# Fitting a nanobody to a SnoaL-like protein

A surface that mixes greasy and charged side chains asks two things of a binder at once. It must cover the hydrocarbon closely enough to displace water, and it must offer a partner to any polar group it buries along the way. This site, on a SnoaL-like domain-containing protein from Nocardiopsis, posed that problem, with helical leucines, isoleucine and valine lying among acidic and basic residues.

Target sequence: MGYPAERQRDLTVSALASTIGREHIRLSYEYLNRRDVEGYASLVDPVARFRGPGPRLARGPQAAAELLIGLLPETSTHTLHRIVIEDDQAAVSGTLTTADSTGHDFVDFFSISDHGLLLSWRRFLSA

Starting nanobody: EVQLQASGGGFVQPGGSLRLSCAASGATSSKNIMGWFRQAPGKEREFVSAIDNHYPERHYYADSVKGRFTISRDNSKNTVYLQMNSLRAEDTATYYCAWVPLRDMSESNAYWGQGTQVTVSS

Here is the predicted structure of the unmutated complex.
């Protein structure tokens, strides 16, 4: 009687993907704060779908990076408060501080590929 | 078709240092992640550290080793290093190198080395 190789491999790969995905999420906000389109795109999965306000949908790494950076008020900065991750899903809470020191709380939802790359994103802002 | 040779384990006192290396050979031209896992007797294999084997180079660490371990690679070779400082008894384990392609993360696409023993004791 043998043990399922797939189950053991899946647990090991899942742990790697979760760890890498968490770091990619953290780094993504550093890239946003620096307005680094190329850096942000390097974290995004080739088949990613990022959902912007209204009908906007960015497909793929370059478009996702351009969407998110284009949404940022000038001289704004993200500060993260919490990252919650379970399997391939993540929620991030934080504050986006604008040039006048006004803070806008947000929650971002991500999904993460088996390679730890960002597959999807959607932001909810407080009023 | 990727073969991994891990080395550098040994016996060391608490507070000591060791440097592990892992050389990859074979069909290693695709973008990948190389890293280290460890397994102590009676425990599950756990993630330790990983590094992107492509530009941009990013470094990943389990919380239990952050600040004590440093992963790096030789830019001219498919070799990664794990510098382990401030070693503790809880770091005692067999350390396994892994090579994981970024495109196909199926069970058959991850490659594992044989492991190298690290023992931290007085």
């Amino acid at each position: 009687m043998g043990y399922p190789a797939e189950r053991q491999r899946d647990l090991t790969v899942s742990a790697l993907a979760s760890t890498i995905g968490r770091e990619h999420i953290r780094l993504s906000y550093e890239y946003l704060n620096r307005r680094d389109v190329e850096g942000y795109a390097s974290l995004v999965d080739p088949v990613a779908r990022f959902r912007g306000p209204g009908p906007r949908l960015a497909r793929g790494p370059q478009a996702a990076a351009e969407l998110l950076i284009g949404l940022l008020p000038e001289t704004s900065t993200h500060t993260l408060h919490r990252i919650v991750i379970e399997d391939d899903q993540a929620a991030v809470s934080g504050t986006l501080t604008t040039a006048d020191s006004t803070g806008h709380d947000f929650v971002d939802f991500f999904s993460i590929s088996d390679h730890g790359l960002l597959l999807s994103w959607r932001r909810f802002l407080s009023a | 078709e990727v073969q991994l040779q891990a080395s550098g384990g040994g016996f060391v006192q608490p507070g000591g240092s060791l440097r592990l290396s892992c050389a990859a050979s074979g069909a290693t031209s695709s973008k990948n992640i190389m890293g280290w896992f460890r397994q102590a007797p009676g425990k599950e294999r756990e993630f330790v550290s990983a590094i992107d084997n492509h530009y941009p180079e990013r470094h990943y660490y389990a919380d239990s080793v952050k600040g004590r371990f440093t992963i790096s690679r030789d830019n001219s070779k498919n070799t990664v290093y794990l510098q382990m400082n401030s070693l503790r008894a809880e770091d005692t384990a067999t350390y396994y190198c892994a090579w994981v392609p970024l495109r196909d993360m199926s069970e058959s696409n991850a490659y594992w080395g044989q492991g190298t023993q690290v023992t931290v004791s007085s």

Residues are numbered sequentially along each chain, without an antibody numbering scheme. All structures were computed, and every change in binding reflects how a structure prediction model rated the interface, with nothing measured. A script chose the edits and applied each set to the running best. At the outset that was the starting nanobody, which the model could not place on the target with confidence.

## R58A/D104Q

R58A/D104Q was predicted to weaken binding. It removed a positive charge from the binder's second binding loop, CDR2, and a negative one from its third, CDR3. Neither version had a reliable pose, so contacts could not explain the decline.

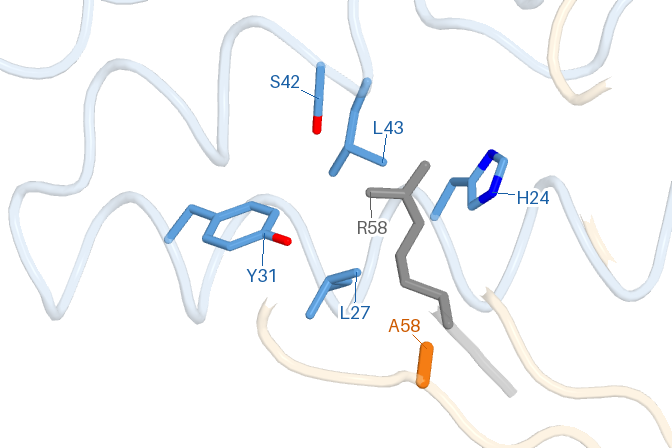
R58A near target His24, Leu27, Tyr31 and Ser42, with the old side chain gray, the new one orange and target residues blue. Only one of the repeated predictions is pictured each time, with dashes for its possible hydrogen bonds; some don't hold up in repeat predictions, and the text doesn't count them.

## R58S/L102F/R103K

The modelled interaction also got weaker with R58S/L102F/R103K. A small serine replaced the CDR2 arginine, while CDR3 gained an aromatic ring and traded one basic residue for another. The binder's placement remained uncertain.

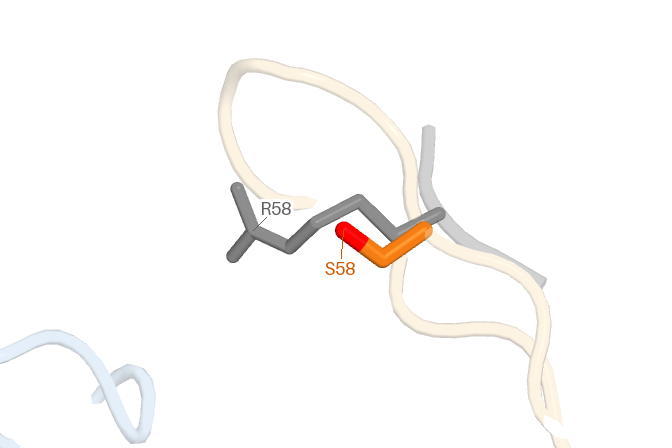
R58S, with the old binder overlaid on the new pose and no target residue near enough to draw.

## R58Q/P101G/S108D

R58Q/P101G/S108D was inferior by the score. Glutamine kept CDR2 position 58 polar but uncharged, and CDR3 received an acid and a flexible glycine in place of proline. Flexible loops generally cost more to order, but no dependable pose supported that explanation here.

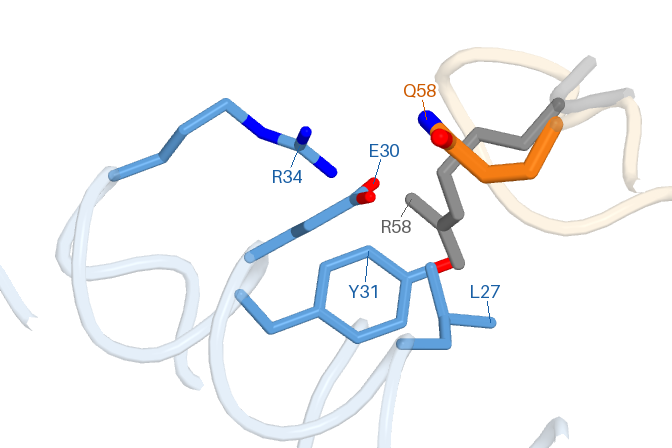
R58Q near target Leu27, Glu30, Tyr31 and Arg34, with the old binder overlaid on the new pose.

## M105S

M105S left predicted binding about the same. It exchanged a long, hydrophobic CDR3 side chain for a short, polar one, which made no consistent contact with the target. The starting design remained the running best.

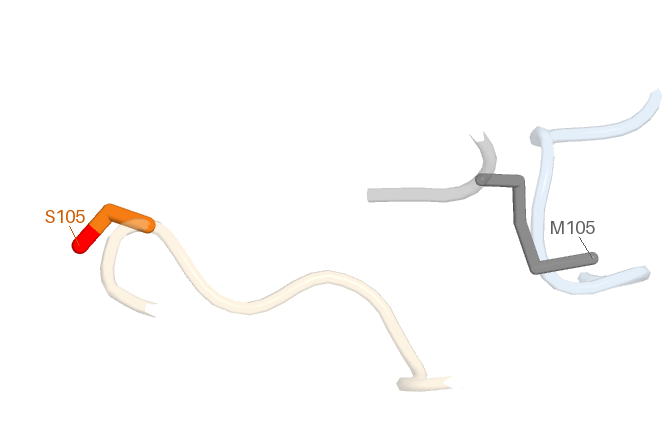
M105S, with the old binder superimposed on the new pose and no target residue within drawing range.

## R103S/E107P

R103S/E107P was expected to reduce affinity. CDR3 lost two charges, and proline restricted its backbone while removing a hydrogen bond donor. With no settled binding arrangement, the cause stayed unclear.

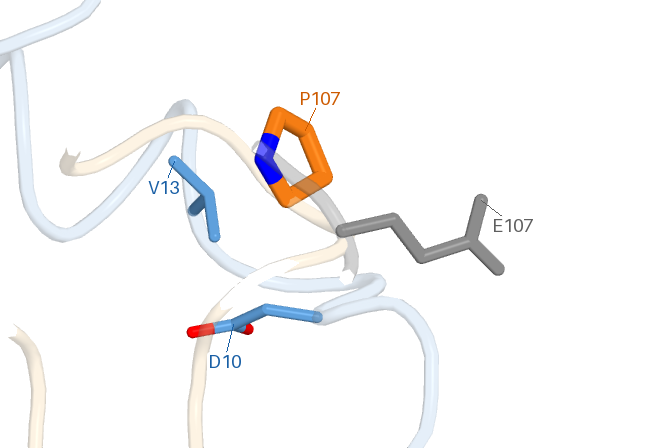
E107P beside target Asp10 and Val13, with the old binder overlaid on the new pose.

## E107W

On its own, E107W weakened the modelled interaction. Tryptophan offered far more surface to bury than the CDR3 glutamate had, yet the binder still found no convincing position on the target.

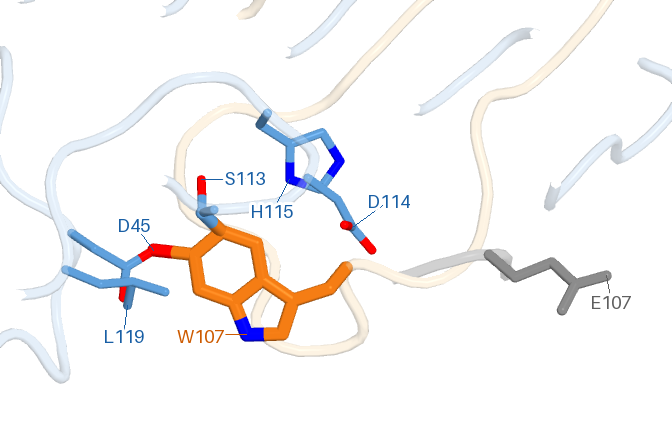
E107W near target Asp45, Asp114, His115 and Leu119, with the old binder superimposed on the new pose.

## I33F/R58Y/M105H

I33F/R58Y/M105H came out inferior by the score. It put an aromatic ring into each of CDR1, CDR2 and CDR3. The pose stayed unresolved, and the three rings could not be judged separately.

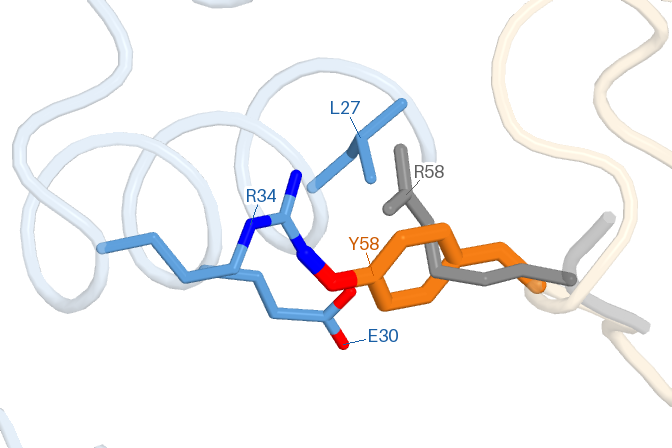
R58Y near target Leu27, Glu30 and Arg34, with the old binder overlaid on the new pose.

## R58K/E107R

Predicted binding fell with R58K/E107R. The CDR2 edit preserved a positive charge but gave up arginine's broad hydrogen-bonding group, and the CDR3 edit reversed a charge. Again there were no trustworthy contacts to interpret.

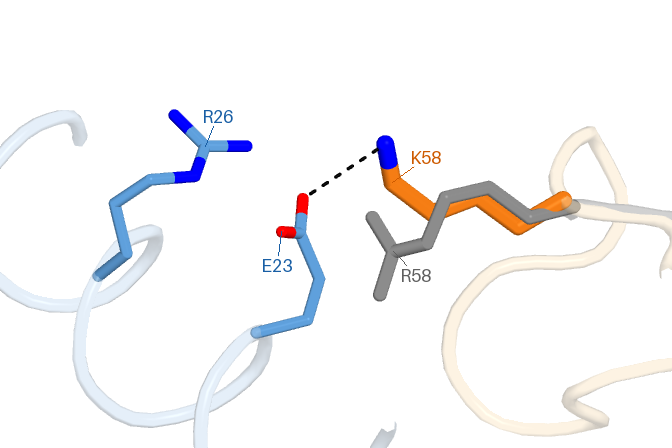
R58K near target Glu23 and Arg26, with the old binder superimposed on the new pose.

## S108R

S108R made little difference to expected affinity. The new CDR3 arginine formed a salt bridge with target Asp114, but the design was not carried forward. An exposed charge pair competes with water, which may be why it added so little.

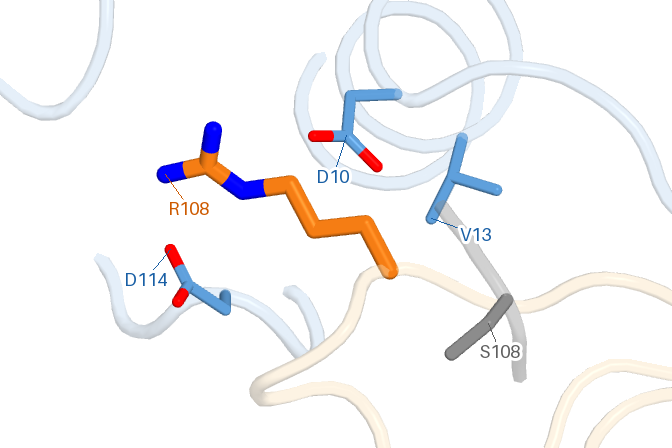
S108R with target Asp10, Val13 and Asp114, the old binder overlaid on the new pose.

## A50V/R58M/S108N

A50V/R58M/S108N was predicted to weaken binding. CDR2 became more hydrophobic at two positions, and CDR3 gained an amide. The model could not dock this design convincingly either, leaving the loss unexplained.

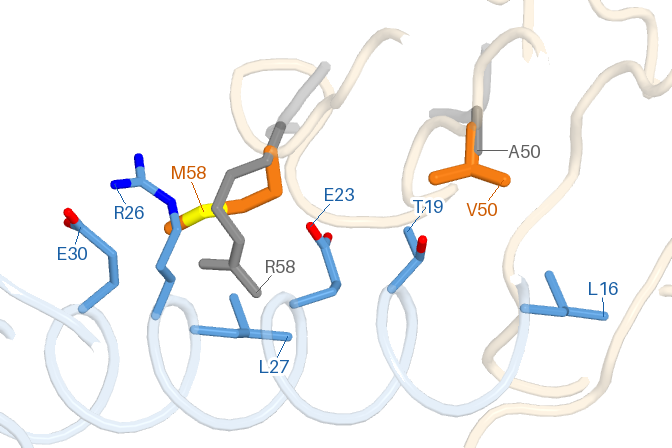
R58M and A50V near target Leu16, Thr19, Glu23 and Leu27, with the old binder superimposed on the new pose.

## I33Y

I33Y was predicted to strengthen binding greatly, and it became the running best. Where the CDR1 isoleucine had had no defined place, tyrosine rested against Ile20 on a target helix, and the binder now had a pose that could be read.

A flat ring suits an exposed aliphatic side chain, covering it while the hydroxyl remains available to water or polar neighbours. That fit plausibly helped settle the whole interface. Phenylalanine had brought no such gain earlier, but it had come with two other edits, so the importance of the hydroxyl remained open.

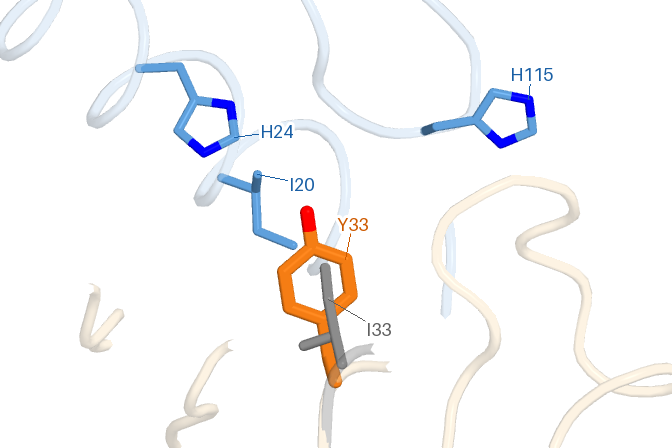
I33Y with target Ile20, His24 and His115.

## R58A/E107Q

R58A/E107Q made the modelled interaction much weaker. In the running best, binder Arg58 had lain against target Leu27 and hydrogen-bonded to Tyr31 and Ser42. Binder Glu107 had packed against target Asp10 and made a backbone hydrogen bond to it, despite their like charges. After the edits, the pose was no longer reliable.

Glutamine should have eased that repulsion and could still have made a backbone bond, whereas alanine could replace neither arginine's reach nor its polar tip. R58A was therefore the likelier culprit, though it was not tested alone.

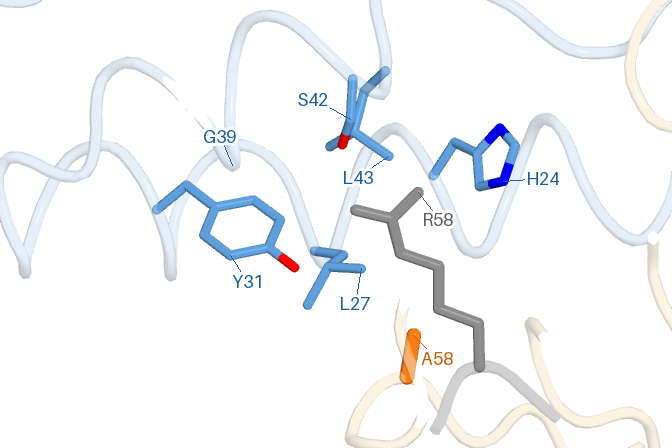
R58A with target Leu27, Tyr31, Ser42 and neighbouring residues.

## Y33N/R58F/S106A

Expected affinity dropped sharply with Y33N/R58F/S106A, and the defined pose disappeared. Asparagine removed the binder ring that had covered target Ile20. Phenylalanine at 58 kept bulk but could not reproduce arginine's hydrogen bonds to target Tyr31 and Ser42. Binder Ser106, in CDR3, had only grazed target Asp10 and Val13, so the first two edits seemed the more probable causes.

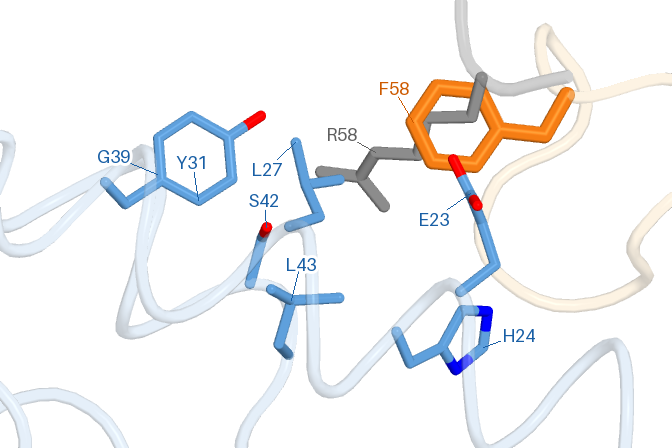
R58F among target His24, Leu27, Tyr31 and Ser42.

## Y55R/L102F/N109W

Y55R/L102F/N109W was superior by the score and took over as the running best. In CDR2, Arg55 kept the old tyrosine's packing against target Ser42 and added a salt bridge to Glu38. In CDR3, Leu102 had only brushed target His115, whereas Phe102 made a backbone hydrogen bond to it. Asn109 had lacked a steady partner, but Trp109 lay along target Arg7, Gln8 and Arg9. Such long polar side chains have hydrocarbon stems that a broad ring can cover.

The interface also shifted elsewhere. Binder Val2 gained a backbone-to-backbone hydrogen bond with target Ala5, and binder Gln3 packed against target Gly2 and Tyr3. Binder Phe37, Arg45 and Lys66 lost contacts with target Leu16, Thr12 and Glu23, respectively. The gain may have come from a fuller grip on the target's N-terminal segment, but no single edit could be credited.

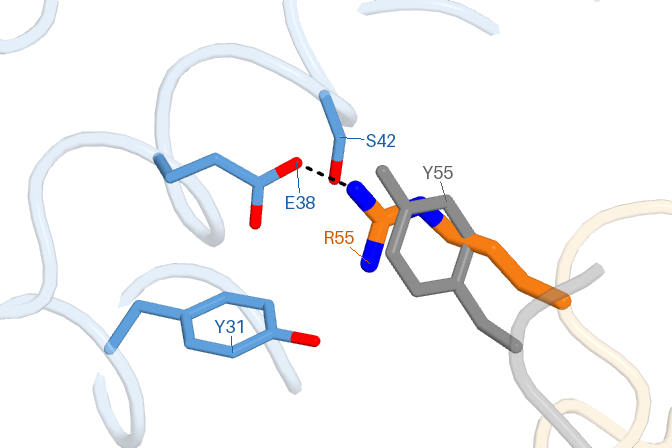
Y55R with target Tyr31, Glu38 and Ser42.

## Y33R/H59R

Y33R/H59R was expected to reduce affinity greatly. Binder Tyr33 had been covering target Leu16 and Ile20, while His59 in CDR2 had made only glancing contact with target Glu23. With both turned to arginine, the model lost confidence in the pose. A charged group is a poor substitute for a ring on a hydrophobic patch, which probably contributed, although H59R could have mattered too.

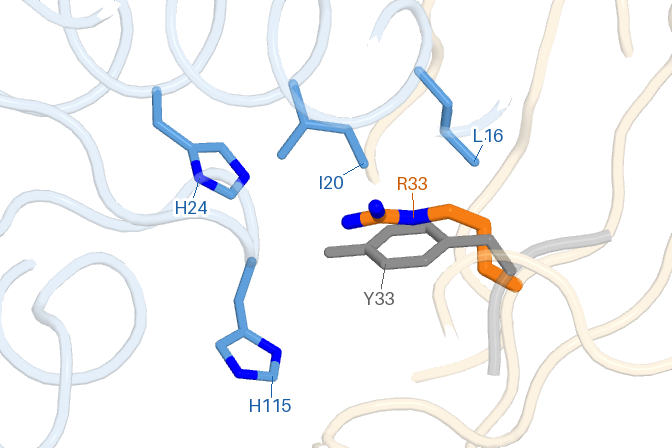
Y33R near target Leu16, Ile20, His24 and His115, with the variant overlaid on the earlier design's pose.

## R55L/F102Y

Binding was predicted to weaken with R55L/F102Y. Leucine at binder position 55 made no lasting contact, giving up both the salt bridge to target Glu38 and the packing on Ser42. Tyr102 packed against target His115 in place of the earlier backbone hydrogen bond.

Binder Tyr33 gained a hydrogen bond to the backbone of target His115, but binder Arg58 lost its contacts with target Leu27 and Tyr31. This suggested that CDR2 had loosened, though the two edits were not separated.

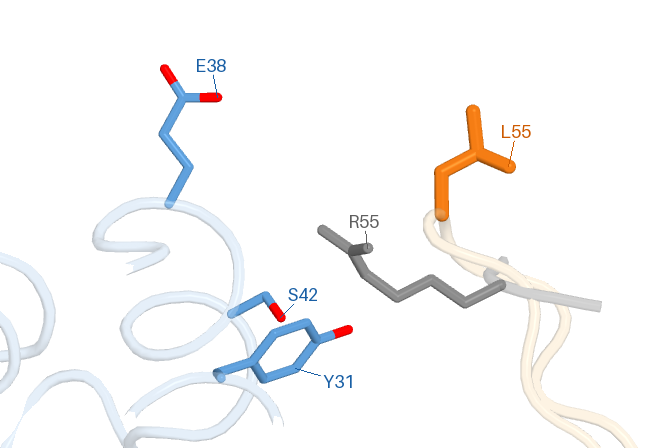
R55L near target Tyr31, Glu38 and Ser42.

## S108K/Y111W

The modelled interaction got stronger with S108K/Y111W, which became the running best. Both edits were in CDR3. Lys108 kept serine's backbone-to-backbone hydrogen bond with target Asp10, while its packing moved from Leu11 to Val13 and Ser14. Trp111 lay against target Ala5 and Arg7, just as tyrosine had.

Elsewhere, binder Phe37 and Trp112 lost contact with target Val13, and binder Met105 with target Ile20. Lysine's long stem and tryptophan's larger ring may have fitted more snugly, but the contacts did not clearly explain the gain.

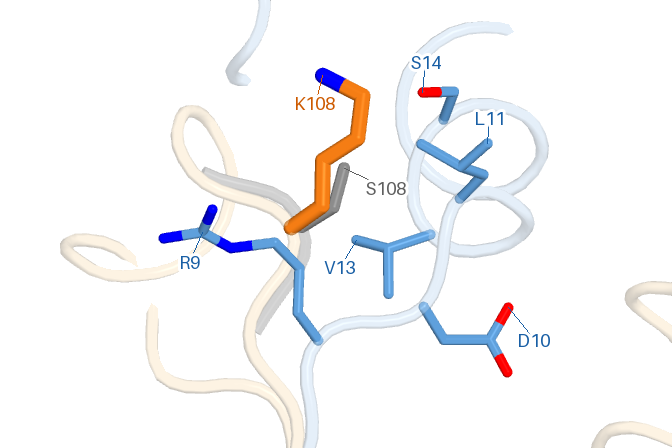
S108K with target Arg9, Asp10, Leu11, Val13 and Ser14.

## I33Y/Y55R/L102F/S108K/N109W/Y111W

The best design overall carried these six edits. It was far superior to the start by the score, and its interface was predicted with confidence.

Final nanobody: EVQLQASGGGFVQPGGSLRLSCAASGATSSKNYMGWFRQAPGKEREFVSAIDNHRPERHYYADSVKGRFTISRDNSKNTVYLQMNSLRAEDTATYYCAWVPFRDMSEKWAWWGQGTQVTVSS

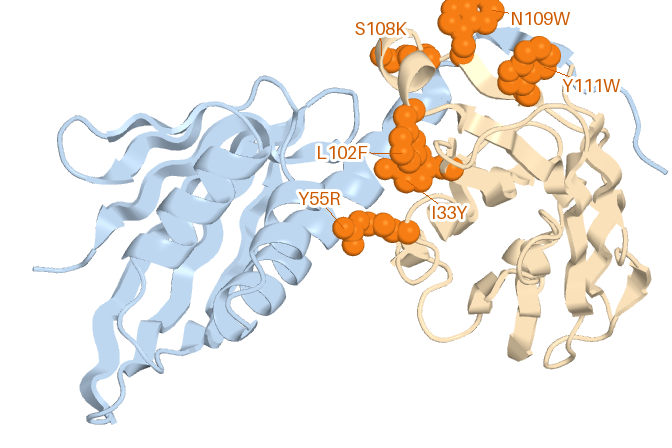
The whole final complex, with the target pale blue, the binder pale orange and side chains that differ from the start as orange spheres.

## What this target wants from a binder

The predictions favored hydrophobic cover for target Leu16 and Ile20. Tyrosine at binder position 33 was the only edit shown alone to improve the modelled interaction, and Phe47, Tyr60, Val100 and Met105 shared that patch in the final design. At the polar edge, they favored long, basic side chains: binder Arg55 paired with target Glu38, while Arg58 spanned target Leu27, Tyr31 and Ser42.

Along the target's N-terminal segment, the favored design combined backbone pairing with broad rings. Binder residues 2, 4, 108, 110 and 112 hydrogen-bonded to the target's main chain, Trp109 and Trp111 covered the stretch from Ala5 to Arg9, and the stem of Lys108 lay on target Val13 and Ser14. Charges were matched nearby, with binder Asp104, Glu107 and Arg45 pairing with target Arg7, Arg9 and Asp10, respectively.

The predictions argued against a small polar or charged residue at binder position 33, leucine at 55 and any of the replacements tried for Arg58, although each came with other edits. Bulk or charge alone, as in E107W and S108R, brought no predicted gain while the binder lacked a settled pose.